Substitutions in a nanobody against a contact-dependent growth inhibition immunity protein

The nanobody covered a patch of helices and loops on its target, a contact-dependent growth inhibition system immunity protein from Pseudomonadota. This surface mixed aromatic, small nonpolar, polar and charged side chains.

Target sequence, possibly one domain of the protein: MPSSKAELSQFFGAYFHQDWVDEHSSWEQVAEHYAKDSGPLLTRLVASAVAKLSEAPISEKELSAQVQALGCYYWPGTDEGYRSWLRELAAHMLVLAANHSLQSLRP

Starting nanobody: QVQLVESGGGLVRTGGSLRLSCAASGSDTSILFAKWYRQAPGLQREWIATINSYGYTNYASSVEGRFTGSRENEETVYLYLNNLEPEDTAVYYCEVMFRGRRRPYWGQGTQVTVSS

A model of the two together, with the target as the first chain:
Amino acid sequence: MPSSKAELSQFFGAYFHQDWVDEHSSWEQVAEHYAKDSGPLLTRLVASAVAKLSEAPISEKELSAQVQALGCYYWPGTDEGYRSWLRELAAHMLVLAANHSLQSLRP
Amino acid sequence: QVQLVESGGGLVRTGGSLRLSCAASGSDTSILFAKWYRQAPGLQREWIATINSYGYTNYASSVEGRFTGSRENEETVYLYLNNLEPEDTAVYYCEVMFRGRRRPYWGQGTQVTVSS
């Protein structure tokens, strides 16, 4: 079961890159875009990795450093907000995967 | 309105040391994280260091052990270059992500030249 640092680096580096705001106005829209690109299986896989990171027994300081090092340019509004944001991100991605949310919105 | 000024480059002999500075000025210039890159003539720009919001650092393997990044304060970061080699000759850039801003900013670069 790969929930490796490499998969998180690919996710954050590709979707929360330095210019992500050119494409989306919110992190929720970024996650929605990822789910459309990748389908429900990969979205659940990444969501599980994000959830695992959010629960890692490390300080907020260490967590922020790891997320930034994974290539993430999103800032959750406070330096101590990364854990809370990662929990929200994982939950949102799981909802997107489970609902096939595109079905209810029919893009 | 925001200015990001790199400094501290120059000519130095092999084995020498330099301290690069990346200083922000203007309104709303609190640094969330900074990254250092370098670009040698004819090569692609290479990431070399990241300094995060709390001062934690990560380095590329090519410079680890010789270069040290640090935060001076909310508006200024440094990169200490030690045991310099001719292969370290490049223009050094800082990329800064500010708290509350949408995009990172880039400095204009500072030249480092290491002579044998």
């Amino acid at each position: 079961m790969p929930s490796s640092k490499a998969e998180l680096s690919q996710f954050f580096g590709a979707y929360f890159h330095q210019d992500w705001v050119d494409e989306h106005s919110s992190w929720e829209q970024v996650a929605e875009h990822y789910a459309k690109d990748s389908g429900p299986l990969l979205t659940r896989l990444v969501a599980s990795a994000v959830a695992k990171l959010s629960e890692a027994p490390i300080s907020e300081k260490e967590l922020s450093a790891q997320v930034q090092a994974l290539g993430c340019y999103y800032w959750p509004g406070t330096d101590e907000g990364y854990r809370s944001w990662l929990r929200e991100l994982a939950a949102h991605m799981l909802v997107l995967a489970a609902n096939h949310s595109l079905q209810s919105l029919r893009p | 309105q925001v200015q990001l000024v790199e400094s501290g480059g120059g000519l130095v002999r092999t084995g020498g040391s330099l301290r690069l500075s990346c200083a922000a000025s203007g309104s709303d210039t609190s640094i969330l994280f900074a990254k250092w890159y370098r670009q040698a003539p004819g090569l692609q720009r290479e990431w070399i260091a990241t300094i995060n919001s709390y001062g934690y650092t990560n380095y590329a393997s090519s410079v680890e052990g010789r270069f040290t990044g640090s935060r001076e304060n909310e508006e200024t970061v440094y990169l200490y270059l030690n045991n310099l080699e001719p292969e370290d000759t490049a223009v050094y850039y800082c990329e800064v992500m500010f708290r509350g801003r949408r995009r990172p900013y880039w400095g204009q670069g500072t030249q480092v030249t290491v002579s044998s």

Residues were numbered sequentially along each chain, without an antibody numbering scheme. The binder's CDR2 lay along the target helix bearing Lys61, Glu62, Ala65 and Gln68. CDR1 and CDR3 met the target loop bearing Tyr73 and Trp75, and CDR3 also reached target Val21, Asp22 and Asp79. All structures and binding outcomes were computed predictions, with no affinity measurements behind them. Each candidate was made from the running best, initially the starting nanobody, and compared with it.

(1) E95R, in CDR3, was predicted to bind much more weakly. Binder Glu95 had rested against target Tyr73 and formed a hydrogen bond with it, whereas the candidate could not be placed reliably. The longer, oppositely charged arginine probably could not reproduce that fit.

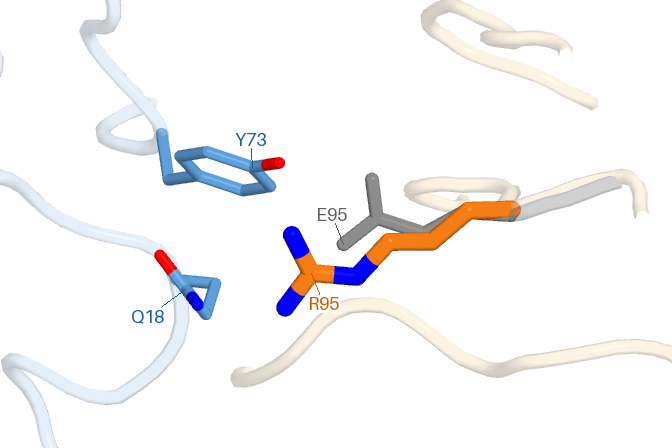
E95R laid onto the earlier pose near target Gln18 and Tyr73, with the old side chain gray, the new one orange and target residues blue. The close-ups each come from a single predicted structure, whose polar contacts are dashed; a bond that most other predictions lack is treated as absent in the text.

(2) M97V/R102D, both in CDR3, ranked worse. Binder Val97 still touched target Tyr73. Binder Asp102 stayed against target Val21 but lost the arginine's hydrogen bond to its backbone, consistent with a carboxylate having no hydrogen to donate. This candidate did not separate the effects of the two substitutions.

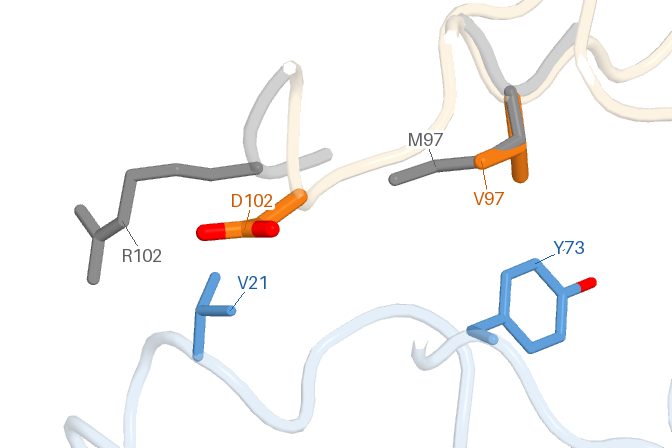
M97V/R102D with target Val21 and Tyr73.

(3) With R99Y, in CDR3, predicted binding was reduced. Tyrosine kept the contacts with target Trp75 and Asp79, but a hydrogen bond replaced the salt bridge to Asp79. Binder Lys35, Ser53 and Asn58 gained contacts, while binder Asn52 lost its hydrogen bond to target Gln68. The gains apparently did not offset that loss and the missing charge pair.

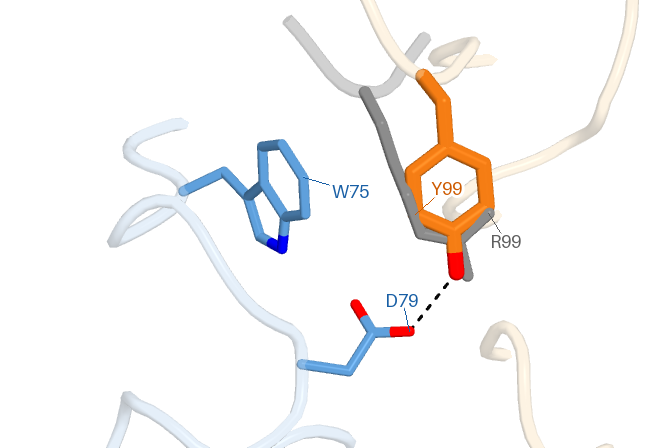
R99Y with target Trp75 and Asp79.

(4) S53P, in CDR2, was less likely to bind, by the model. Binder Ser53 had only grazed target Ser64, Gln68 and Asp79. The candidate docked differently, with its proline just reaching target Ser38 and Leu42. Proline restricts the backbone and lacks an amide hydrogen, which may have disturbed the loop.

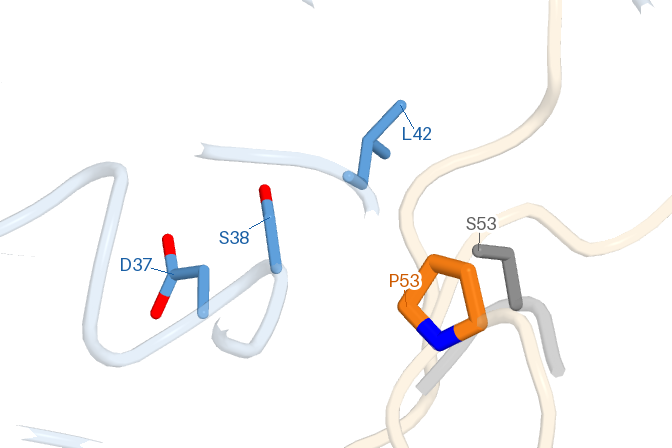
S53P with target Asp37, Ser38 and Leu42, the old binder laid onto the new pose.

(5) R103E, in CDR3, ranked far worse. Binder Arg103 had lain against target Val21 and formed a salt bridge with target Asp22. No dependable complex emerged after the charge reversal, plausibly because glutamate would repel that aspartate.

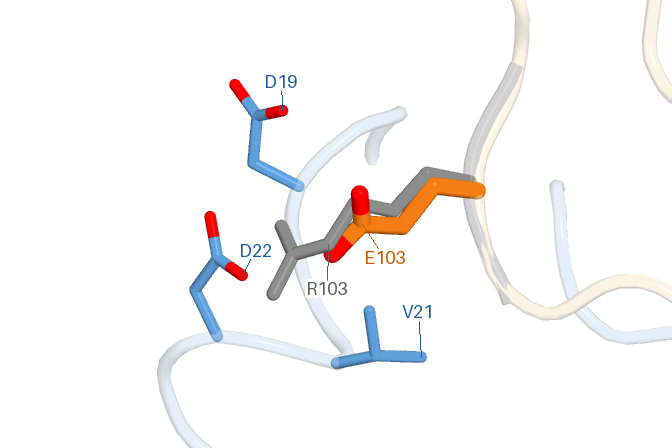
R103E with target Asp19, Val21 and Asp22.

(6) N52F, in CDR2, was predicted to bind more tightly and became the running best. Binder Asn52 had touched target Ala65 and hydrogen-bonded to target Gln68. Phenylalanine gave up that bond but covered target Ala65, Gln68 and Ala69, while binder Ser53 gained backbone and side-chain hydrogen bonds to the glutamine. The small alanines probably offered the ring an accessible nonpolar surface.

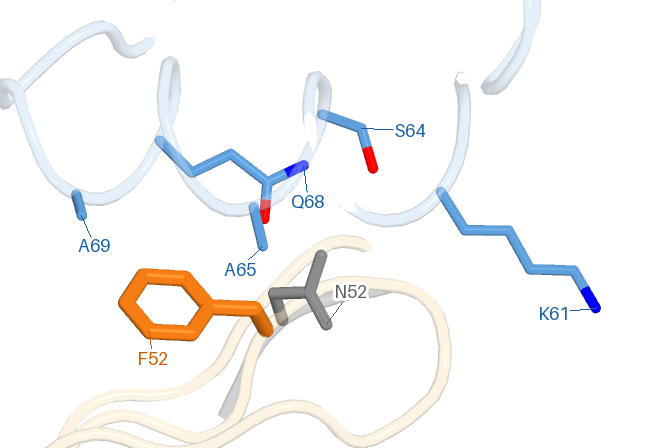
N52F with target Lys61, Ser64, Ala65, Gln68 and Ala69.

(7) F33Q/S53H, in CDR1 and CDR2, greatly reduced predicted binding. Binder Phe33 had sat against target Gln68 and Tyr73, and binder Ser53 had hydrogen-bonded to the same glutamine. The candidate's placement was uncertain. Lost aromatic packing, crowding by histidine or both could have been responsible.

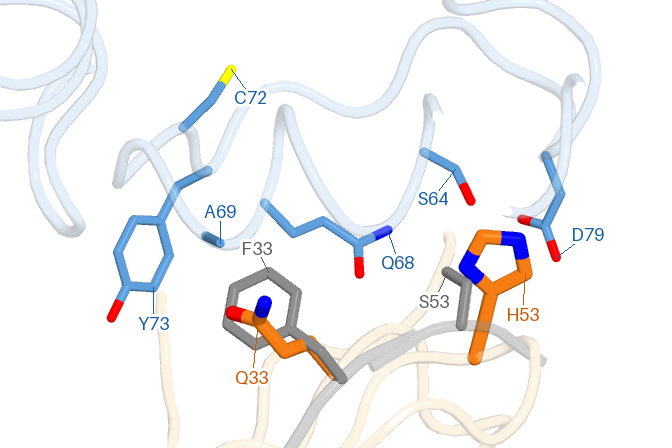
F33Q/S53H laid onto the earlier pose, with target residues including Gln68, Tyr73 and Asp79.

(8) Y54F, in CDR2, left predicted binding essentially unchanged and was not carried forward. The ring still met target Lys61 and Asp79, but removing the hydroxyl removed the hydrogen bond to target Glu80. That bond therefore seemed to contribute little.

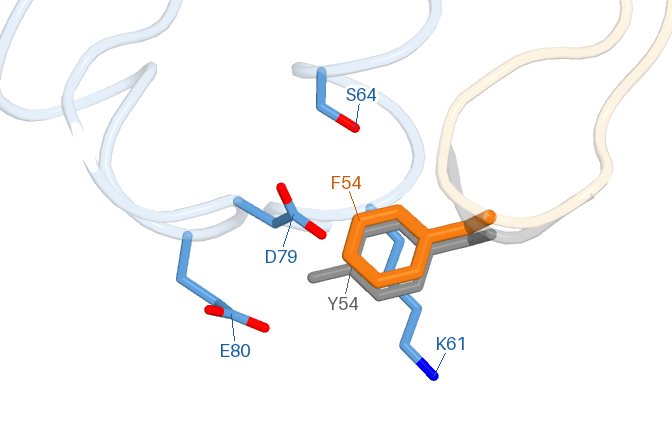
Y54F with target Lys61, Ser64, Asp79 and Glu80.

(9) Y54K was much less likely to bind, by the model, and had no well-defined position on the target. Lysine removed the ring that had contacted target Lys61 and Asp79, and may have been repelled by that target lysine. Since phenylalanine was tolerated, the missing tyrosine hydroxyl was an unlikely cause.

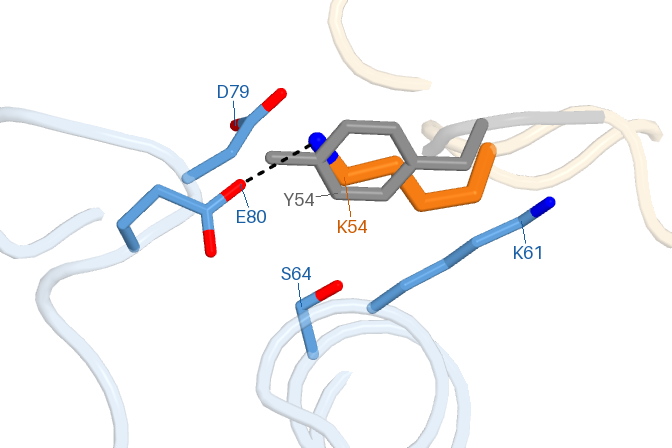
Y54K with target Lys61, Ser64, Asp79 and Glu80.

(10) M97W ranked far worse. Binder Met97 had fitted against target Tyr73, but the model found no convincing arrangement with tryptophan. The rigid indole was probably too bulky for a space that held a flexible methionine.

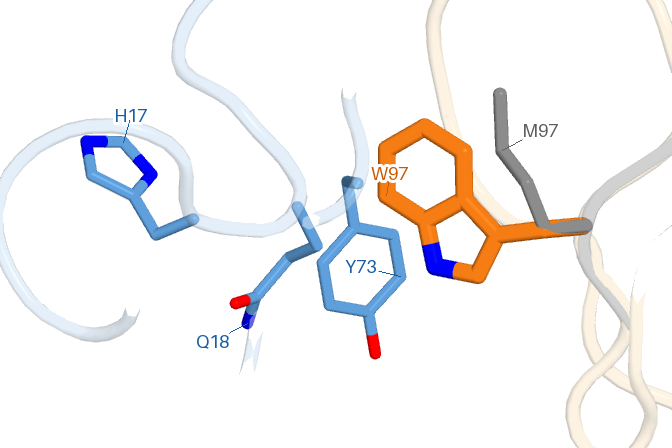
M97W laid onto the earlier pose, with target His17, Gln18 and Tyr73.

(11) For Y56R, in CDR2, predicted binding was sharply reduced. Binder Tyr56 had spanned target Lys61, Glu62 and Ala65, and the candidate gave no trustworthy contacts for comparison. Despite the nearby glutamate, this site may favor nonpolar packing over an added positive charge.

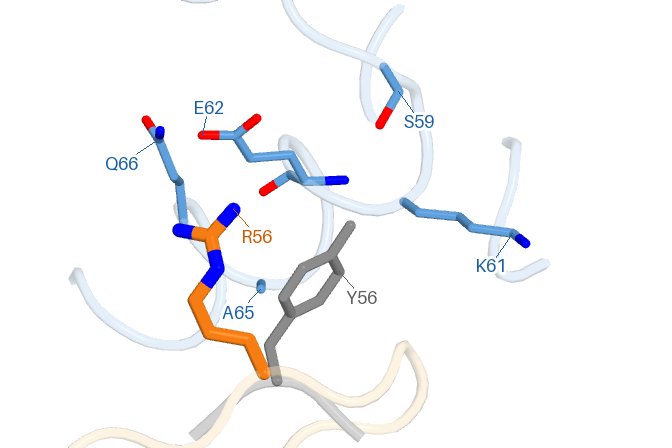
Y56R laid onto the earlier pose, with target residues including Lys61, Glu62 and Ala65.

(12) S53T improved predicted binding and joined N52F in the running best. Threonine preserved serine's backbone and side-chain hydrogen bonds to target Gln68 and added a contact with target Asp79. Its extra methyl group likely filled a small gap without sacrificing the hydroxyl.

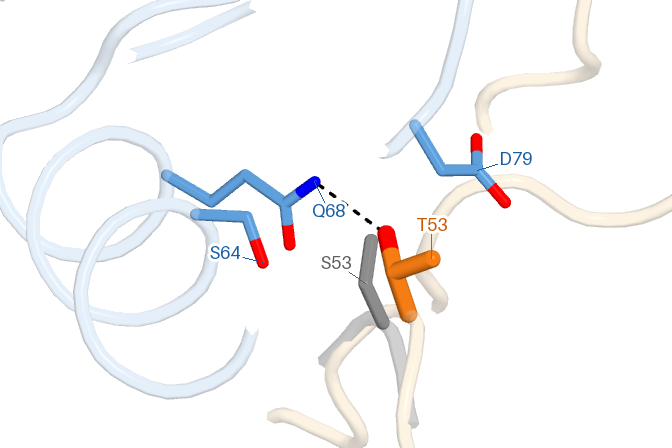
S53T with target Ser64, Gln68 and Asp79.

(13) F33T was predicted to bind far more weakly, and its docking was unresolved. Threonine was probably too small to replace the ring against target Gln68 and Tyr73. Here, replacing binder Phe33 was costly even without a second substitution.

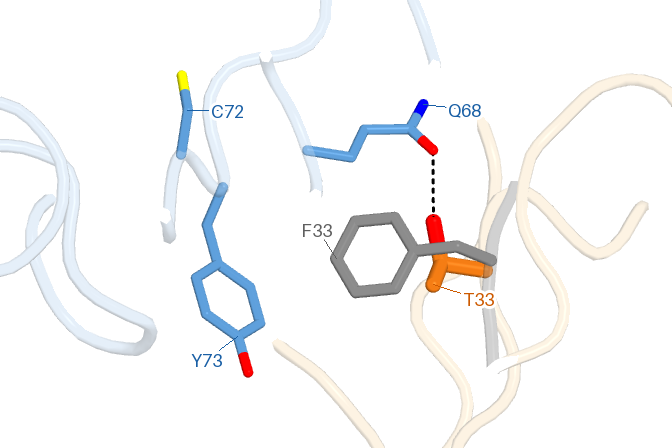
F33T with target Gln68, Cys72 and Tyr73.

(14) T53R ranked much worse. Binder Thr53 had engaged target Gln68 and Asp79, whereas the arginine candidate yielded no reliable complex. Arginine can pair with aspartate, but this position appeared to suit a small hydroxyl-bearing side chain.

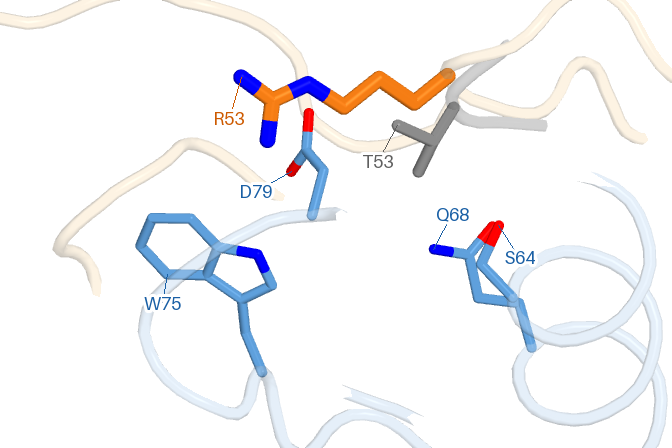
T53R laid onto the earlier pose, with target Ser64, Gln68, Trp75 and Asp79.

(15) M97V, this time alone, was predicted to bind more weakly. Both side chains touched target Tyr73, so the contacts did not explain the difference, although the shorter, branched valine may have fitted less closely. This substitution could thus account for at least part of the result for M97V/R102D.

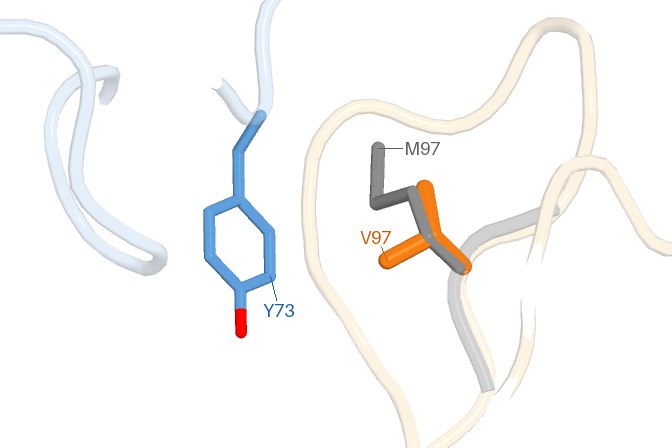
M97V with target Tyr73.

(16) R99Q made binding far less likely, by the model, and left the binder's orientation uncertain. Neutral glutamine could not form arginine's salt bridge with target Asp79, and probably offered less surface to target Trp75. Retained packing may explain why tyrosine had been less damaging here.

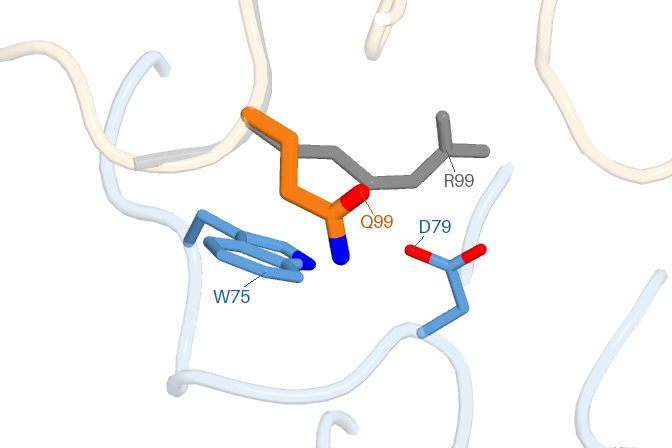
R99Q laid onto the earlier pose, with target Trp75 and Asp79.

(17) Y56L/G100R, in CDR2 and CDR3, ranked better, and both substitutions entered the running best. Binder Leu56 kept the tyrosine's contacts with target Lys61, Glu62 and Ala65, suggesting that an aliphatic side chain sufficed. Binder Arg100, like the glycine, only brushed target Trp75. The contacts did not account for the gain, and neither substitution could be credited alone.

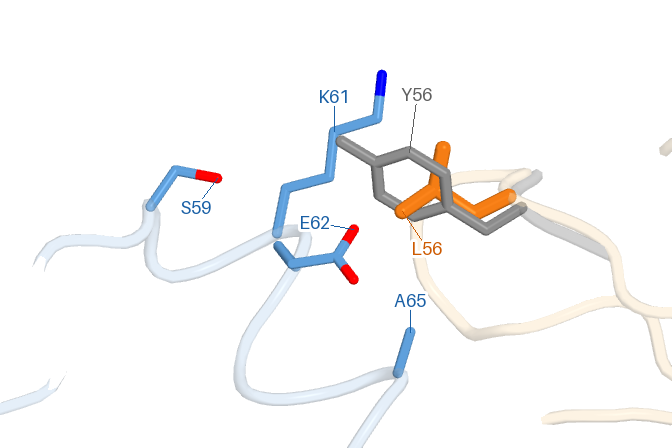
Y56L with target Ser59, Lys61, Glu62 and Ala65.

(18) With Y54A, predicted binding was reduced. Alanine still touched target Lys61 but lost the tyrosine's packing against target Asp79, along with hydrogen bonds to that residue's backbone and to target Glu80. Binder Leu56 also lost contact with target Lys61. Taken with Y54F and Y54K, this pointed to the ring as the useful feature.

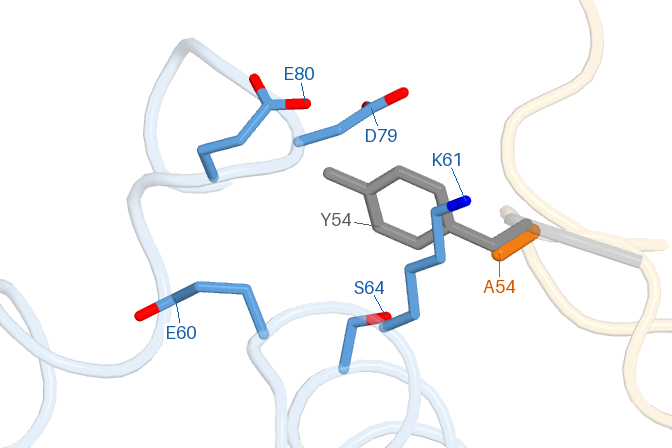
Y54A with target Glu60, Lys61, Ser64, Asp79 and Glu80.

(19) R100M ranked about the same and was not kept. Methionine settled against target Trp75, which arginine had scarcely reached. Neither this added contact nor the arginine's charge appeared decisive.

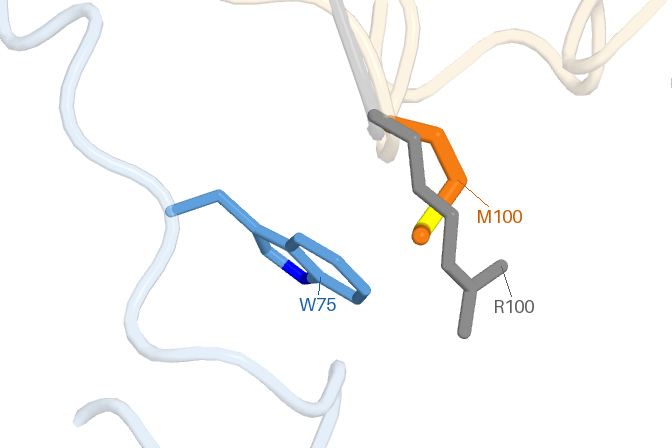
R100M with target Trp75.

The overall best design carried N52F/S53T/Y56L/G100R. It ranked far better than the starting nanobody, and its interface was predicted with confidence.

Final nanobody: QVQLVESGGGLVRTGGSLRLSCAASGSDTSILFAKWYRQAPGLQREWIATIFTYGLTNYASSVEGRFTGSRENEETVYLYLNNLEPEDTAVYYCEVMFRRRRRPYWGQGTQVTVSS

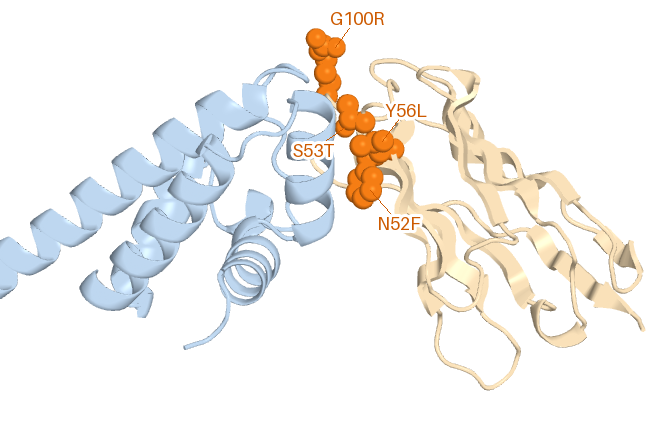
The final complex, with the target pale blue, the binder pale orange and side chains that differ from the start as orange spheres.

Against this target, the predictions favored a binder that surrounded target Tyr73 with aromatic Phe33, hydrogen-bonding Glu95 and flexible Met97. They also favored binder Arg99 and Arg103 opposite target Asp79 and Asp22, respectively. Along the target helix, the preferred CDR2 had phenylalanine at 52, a small hydroxyl-bearing residue at 53 (threonine over serine), an aromatic ring at 54 and an uncharged packing residue such as leucine at 56. Binder position 100 accepted arginine or methionine. The predictions disfavored reversing the binder's charge at 95 or 103, neutralizing 99, removing the rings at 33 or 54, placing valine or tryptophan at 97, placing proline at 53, and adding long, positively charged side chains at 53, 54 or 56.